# Fitting an antibody to a charged patch on a helix-turn-helix domain

A surface that mixes acidic and basic side chains with nonpolar patches and exposed backbone is an awkward thing to bind, because a group that suits one residue may repel its neighbor. An antibody Fv faces such a site on this target, an Actinomycetes DNA-binding transcriptional regulator with an XRE-family helix-turn-helix domain.

Target sequence: MPAPTPDLRALGVEVAHQRKERGWSIDRLAEATGVHRKTIIEIEAGRVAARISTLHGIAHALGVPLPDLVAPVCARHPKAVGRPTPLVEK

Starting antibody: VH: QVQLQQSGPRLVRPSQTLSLTCAISGDSITRINAAWSWIRQSPSRGLEWLGRTEYFGSWRNDYAVSVKSRITVNPDTSRNQFTLQLNSVTPEDTALYYCARLPLSYSPSARHYWGQGTLVTVSS VL: QSALTQPASVSGSPGQSITISCTGTSSNIGKSKRITWYQQHPDKAPKVLLYYRDKRPSGVSSRFSGSKSGNTASLTISGLQAEDQADYHCSSFRGSGEVVFGGGTKLTVL

Structure prediction before any mutation:
Amino acid sequence: MPAPTPDLRALGVEVAHQRKERGWSIDRLAEATGVHRKTIIEIEAGRVAARISTLHGIAHALGVPLPDLVAPVCARHPKAVGRPTPLVEK
Amino acid sequence: QVQLQQSGPRLVRPSQTLSLTCAISGDSITRINAAWSWIRQSPSRGLEWLGRTEYFGSWRNDYAVSVKSRITVNPDTSRNQFTLQLNSVTPEDTALYYCARLPLSYSPSARHYWGQGTLVTVSS
Amino acid sequence: QSALTQPASVSGSPGQSITISCTGTSSNIGKSKRITWYQQHPDKAPKVLLYYRDKRPSGVSSRFSGSKSGNTASLTISGLQAEDQADYHCSSFRGSGEVVFGGGTKLTVL
């Protein structure tokens, strides 16, 4: 089985949540990161898989750890995705 | 070492404008992810956040809803200081006023610094 | 009323552990990572004990720890000492960039 796809919609929801917690508009986040406002809109809508460098810039501008920002991409995956569960253990 | 030094009048009459200044030493007012903030404290309401100014490529201000129509926080980069102006004061604005640098980041290097406090009385 | 609810007072004896609660909503406590605890002695400005929920600045004793469950954040002081007698405040962001404080808790060391 191929690995599950990243949940880009959950990532986008989290980016929007962290931006709104700061009271920032999309334009403000674009200005702070140097990322085009269209790209931020696409990220928040879950329509693009942003590069790690872009997400790092967003996390830095919002003042949150990058791991916390991106954690939602795997939040809805089966638990076996990250670390194999022993087959004999339940 | 970062220090915040407050100045301004201690007595203001009702309907006038309260103006306070916070001078910053040991840091730059343009430090990113720093919230240059005003907080007040009174026995009846405890600590109240009034507002902040922050710099990240440009300036942005945020204000408490309770005072939003009357408050302005202004940075002054040339003097490395920021001010509070609170218009149309009433006796309910009597409080101990603090300026503070509050971090907007989880970073371990981001510390909180507070001014010494200014007790402002609003009375005839 | 304060946006965050704290008990008005708590007390404890030297050596005991005590916990001060700070209750809000999902948006200002449950989902917020920007929860800060302050200690304030009489006639002094507040001093940060914990920020970002549970992180201690350099110089703050490990006797102070933080946690969160649901919409309640908690400050725990272990090994209570006389110098811990002070007011304690919590704060967090309200999901619009506004910062809100709790009403404060007076800790008495018996």

All structures and binding outcomes here are computed predictions, not measurements. Antibody residues are labeled VH or VL and numbered sequentially along each chain, while unlabeled residues belong to the target. Each step is compared with the template, the best design so far.

## 1. VH G57S + VH R60H

VH G57 grazes E31, while VH R60 lies against W24 and R28 and hydrogen-bonds to the G23 backbone. The variant is predicted to bind better and becomes the template.

The serine hydrogen-bonds to the A32 backbone, and the histidine stays against W24 and R28. Either the new bond or less positive charge beside R28 could explain the gain.

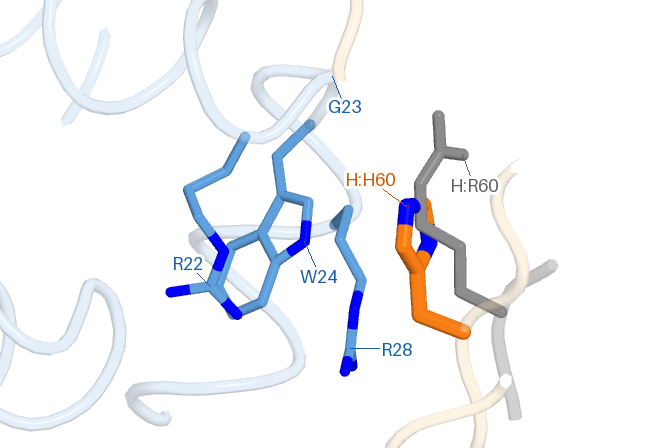
VH R60H near target R22, G23, W24 and R28, with the old side chain gray, the new one orange and the target blue. Dashes in these pictures mark polar contacts in a single prediction; the description keeps to bonds found in a majority of the models.

## 2. VH L104Y + VL K33Y + VL R34Y

VH L104 rests on R22, and VL K33 pairs with D68. VL R34 forms a salt bridge with E21, hydrogen-bonds to Q18 and the L62 backbone, and touches R22 despite their like charges. The predicted effect is strongly negative.

VH Y104 and VL Y34 still meet R22, and VL Y33 reaches E14, Q18 and E21. Neutral rings cannot replace the salt bridges, which may account for the drop.

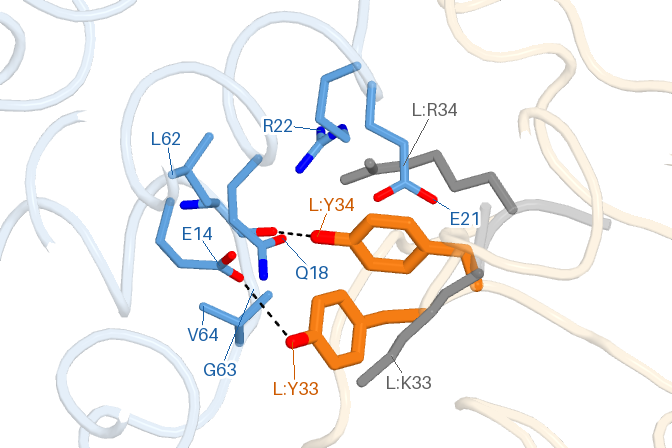
VL R34Y + VL K33Y with target E14, Q18, E21, R22, L62, G63 and V64.

## 3. VH S57I + VH S105D

VH S57 bonds to the A32 backbone, and VH S105 brushes G63. The prediction is essentially unchanged, so the template stays.

Isoleucine now leans on E31 and aspartate on G63. That packing may offset the loss of the serine's bond, the backbone bond from VH Y106 to G63 and the VL K33 salt bridge.

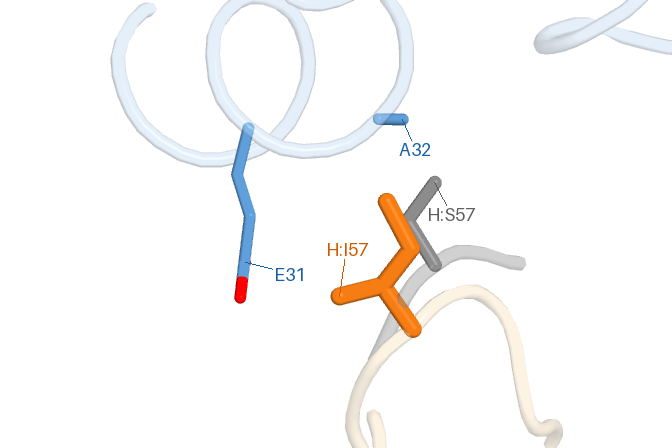
VH S57I beside target E31 and A32.

## 4. VL D54N

VL D54, in the second light-chain loop, has no lasting contact with the target. The variant comes out level in the prediction and is not kept. Asparagine makes no steady contact either, so this charge seems to matter little.

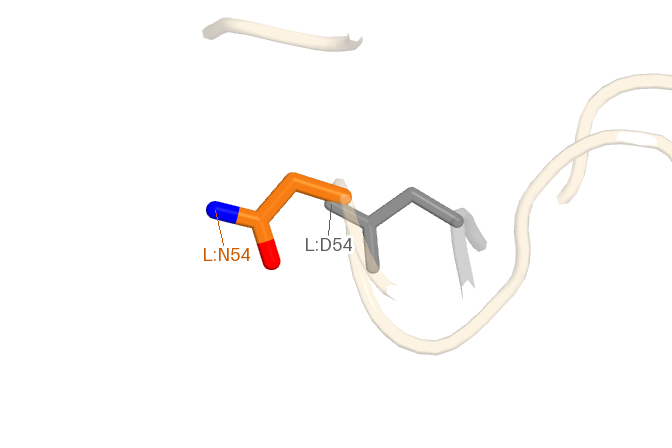
VL D54N, with no target residue close enough to show.

## 5. VH Y106F

VH Y106 lies over V64 and P65, and its backbone hydrogen-bonds to that of G63. The calculation has no real preference, and tyrosine stays. Phenylalanine preserves the backbone bond and the P65 contact, suggesting that the hydroxyl is dispensable.

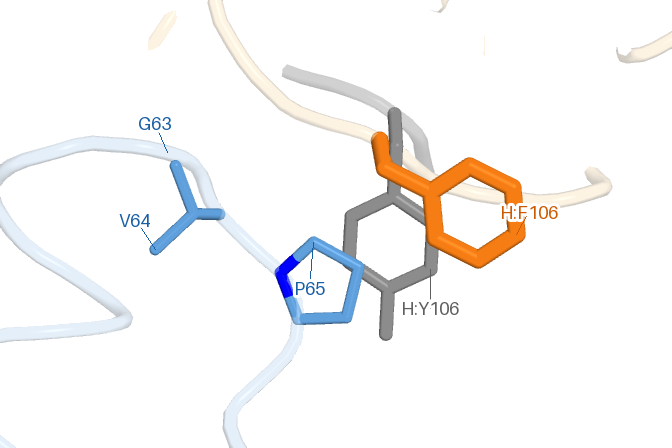
VH Y106F against target G63, V64 and P65.

## 6. VH N33L + VH S58Y + VL G95W

VH N33 lightly touches R22, A61, G63 and target H60. VH S58 hydrogen-bonds to R28 and E31, and VL G95 skims K20 and E21. This combination is much less likely to bind, by the model.

Leucine meets G63, tyrosine covers R28 and E31, and tryptophan reaches H17 and K20. However, VH S57 loses its bond to A32, and VL G97 its backbone bond to E21. The added bulk may push the loops out of register.

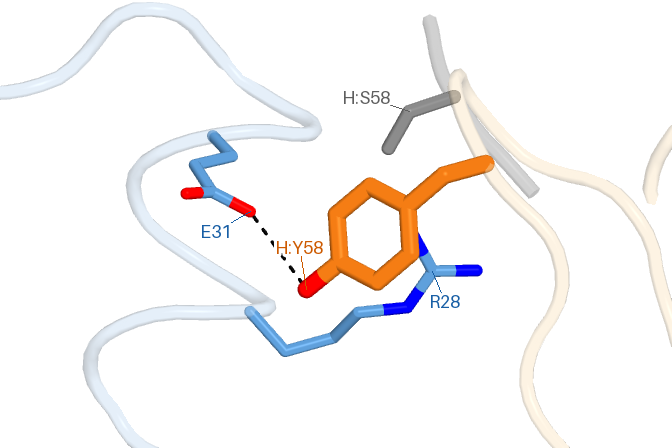
VH S58Y beside target R28 and E31.

## 7. VH S57G + VL D54N + VL R94S

VH S57 bonds to the A32 backbone, VL D54 has no steady partner, and VL R94 only grazes E21. The set comes out ahead in the prediction and is carried forward, returning VH 57 to glycine.

None of the new residues holds a target contact. Elsewhere, VL K31 settles against H17 and VL Y52 loses its bond to D68. These contacts do not clearly explain the gain, and VL D54N alone makes little difference in step 4.

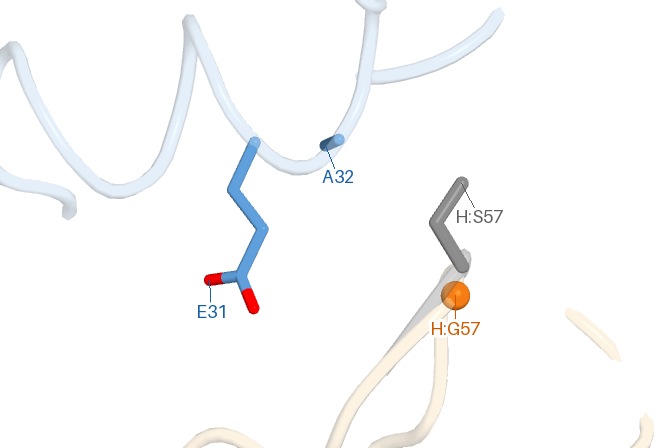
VH S57G near target E31 and A32.

## 8. VH S105Y + VL R34K

VH S105 sits at the edge of G63, while VL R34 lies along R22 and bonds to the L62 backbone. The pair is predicted to bind worse.

Tyrosine engages R22 and G63, and lysine bonds to Q18 and pairs with E21. The L62 bond disappears, as does the contact between VH L104 and R22. Lysine may lack the reach of arginine, or tyrosine may crowd the neighboring leucine.

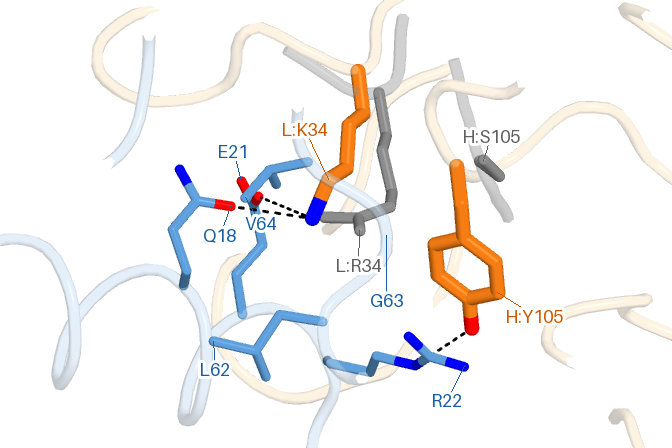
VL R34K + VH S105Y with target Q18, E21, R22, L62, G63 and V64.

## 9. VH F56Y + VH S105Q

VH F56 nestles against A32, A61 and target H60, with a backbone bond to R28, and VH S105 brushes G63. The calculation strongly disfavors the change.

Glutamine rests on G63. The tyrosine ring touches W24, R28 and A32 but leaves A61 and target H60, and VH S58 loses its bonds to R28. A hydroxyl may fit poorly in this largely nonpolar spot, though the glutamine could share the blame.

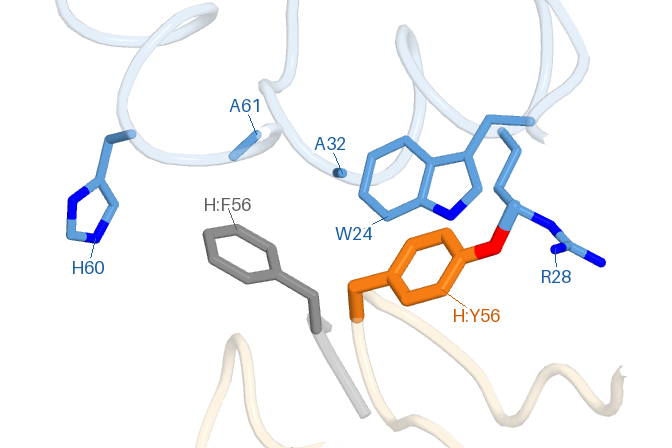
VH F56Y among target W24, R28, A32, H60 and A61.

## 10. VH Y106W + VL R34Y

VH Y106 covers G63, V64 and P65, close to where VL R34 contacts R22 and the L62 backbone. The variant falls far behind in the prediction.

The model cannot place the antibody reliably, so its new contacts are unknown. Bulkier rings may overcrowd this stretch, and the charge at VL 34 is also gone.

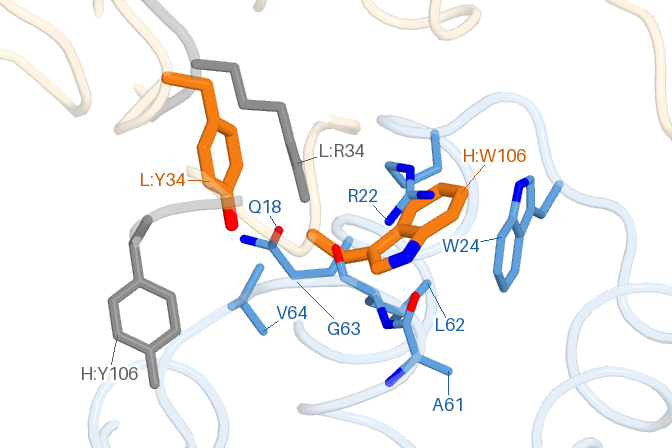
VL R34Y + VH Y106W laid onto the template's pose, with target Q18, R22, W24, A61, L62, G63 and V64.

## 11. VH A34M

VH A34, in the first heavy-chain loop, makes no persistent target contact. The predicted effect is positive, and methionine joins the template.

It too stays off the target, but its neighbor VH N33 now hydrogen-bonds to R22 and the backbone of target H60. VH F56 shifts onto W24, giving up target H60 and its bond to R28, while VL R34 eases off R22. The benefit is probably indirect, with methionine adjusting how the loops sit.

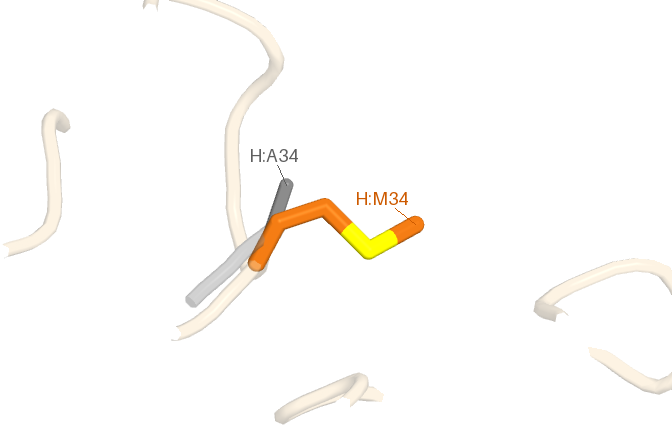
VH A34M, with no target residue near enough to draw.

## 12. VL F93T

VL F93, in the third light-chain loop, presses against E21. With threonine there, the antibody is predicted to bind far worse.

Threonine still touches E21, but VL S32 loses its bond to that glutamate and VH H60 its bond to the R22 backbone. New light-chain links to H17 and E14 do not compensate. The large ring likely braces the surrounding polar contacts.

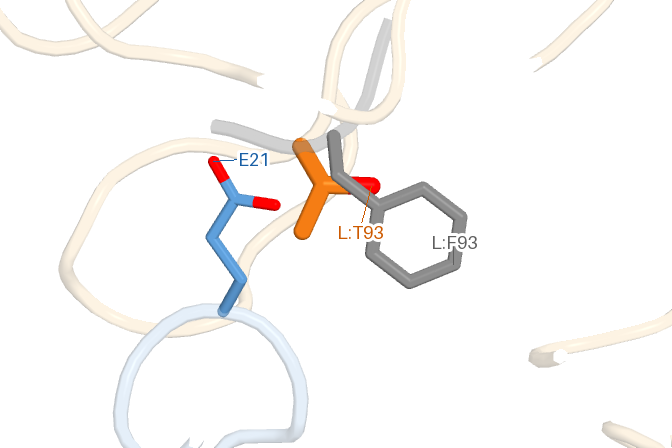
VL F93T beside target E21.

## 13. VH H60Y + VH L104Y + VL S96D

VH H60 bonds to the R22 and G23 backbone and lies against W24 and R28. VH L104 touches R22, and VL S96 skims K20, E21 and G23. By the model, binding becomes much less likely.

VH Y60 contacts R28 and E31, abandoning the backbone bonds, while VH Y104 stays on R22 and VL D96 remains peripheral. Bonds from VH S58 to R28 and VH Y106 to G63 also vanish, so the tyrosines may be too large for a close fit.

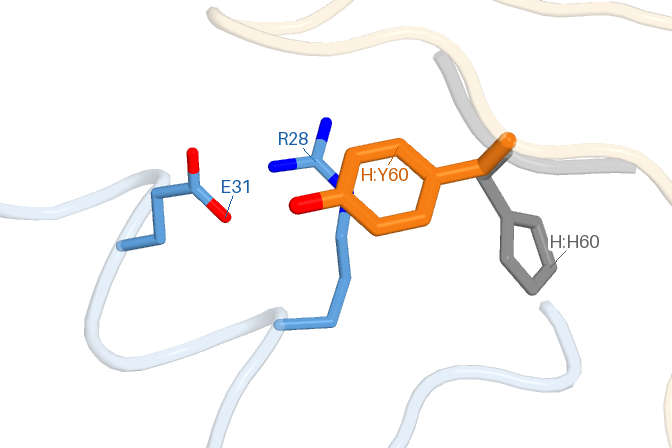
VH H60Y with target R28 and E31, the old binder laid onto the new pose.

## 14. VH F56D

VH F56 occupies the patch formed by W24, A32 and A61. The substitution is heavily disfavored by the calculation.

Aspartate forms a salt bridge with R28 but gives up the ring's packing, and VH H60 loses its bond to R22. Covering this nonpolar patch appears to be worth more than a charge pair, consistent with step 9.

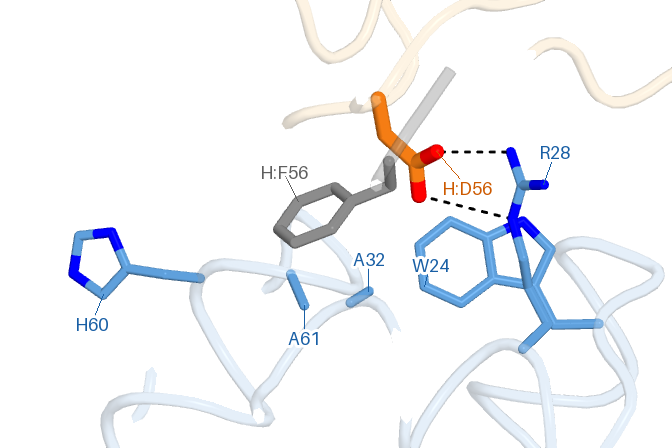
VH F56D among target W24, R28, A32, H60 and A61.

## 15. VL S32K + VL G97Y

VL S32 hydrogen-bonds to E21, and VL G97 pairs backbone to backbone with K20 and E21. The predicted effect is large and negative.

No dependable complex emerges to inspect. Glycine may permit a close approach that tyrosine blocks, although the lysine could also be responsible.

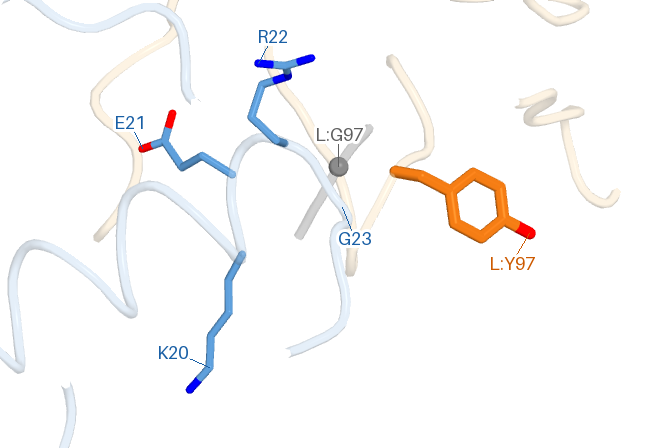
VL G97Y near target K20, E21, R22 and G23.

## 16. VH N33Y + VH F56W + VL Y52L

VH N33 bonds to R22 and target H60, VH F56 covers W24, A32 and A61, and VL Y52 rests on P65. The trio comes out far behind in the prediction.

The binding geometry is again uncertain. Crowding by the larger heavy-chain rings is plausible, as is poorer packing at P65.

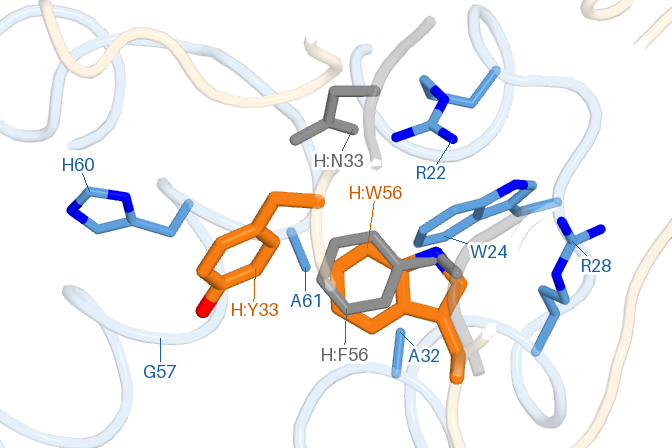
VH F56W + VH N33Y with target R22, W24, R28, A32, G57, H60 and A61.

## What this target wants from a binder

The best design is the template from step 11, which is predicted to bind far better than the start. It carries VH A34M + VH R60H + VL D54N + VL R94S.

Final antibody: VH: QVQLQQSGPRLVRPSQTLSLTCAISGDSITRINMAWSWIRQSPSRGLEWLGRTEYFGSWHNDYAVSVKSRITVNPDTSRNQFTLQLNSVTPEDTALYYCARLPLSYSPSARHYWGQGTLVTVSS VL: QSALTQPASVSGSPGQSITISCTGTSSNIGKSKRITWYQQHPDKAPKVLLYYRNKRPSGVSSRFSGSKSGNTASLTISGLQAEDQADYHCSSFSGSGEVVFGGGTKLTVL

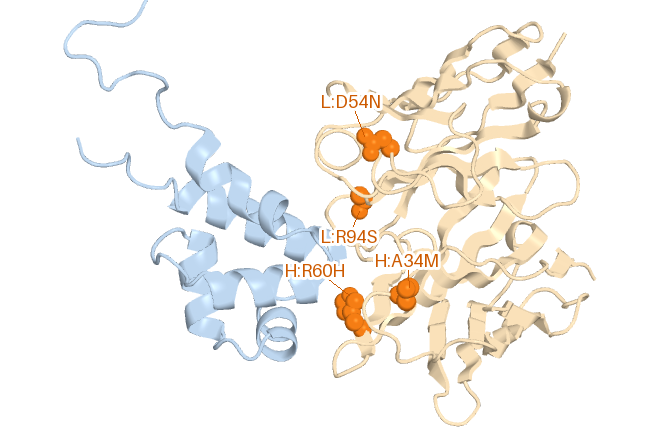
The final complex, with the target pale blue, the antibody pale orange and side chains that differ from the start as orange spheres.

The predictions favor nonpolar rings surrounded by closely fitted polar groups. Single substitutions give the clearest support to phenylalanine at VH 56, over W24, A32 and A61, and at VL 93, against E21. At VH 106, either tyrosine or phenylalanine covers P65 while the backbone bonds to G63.

In the favored design, VH N33, VH E54 and VH L104 offer R22 a hydrogen bond, an opposite charge and a nonpolar surface. VL S32 and VL R34 supply E21 with a hydroxyl and a positive charge. Histidine at VH 60 and glycine at VL 97 bond to the backbone from K20 to G23, and a small serine at VH 58 links R28 and E31. Methionine at VH 34 seems to help from behind the interface.

The calculation disfavors aspartate at VH 56 and threonine at VL 93. It also disfavors combinations that replace VL R34 or put larger rings at close contacts, though individual blame there is uncertain. Across these predictions, new side-chain contacts seldom make up for disturbed packing and lost backbone hydrogen bonds.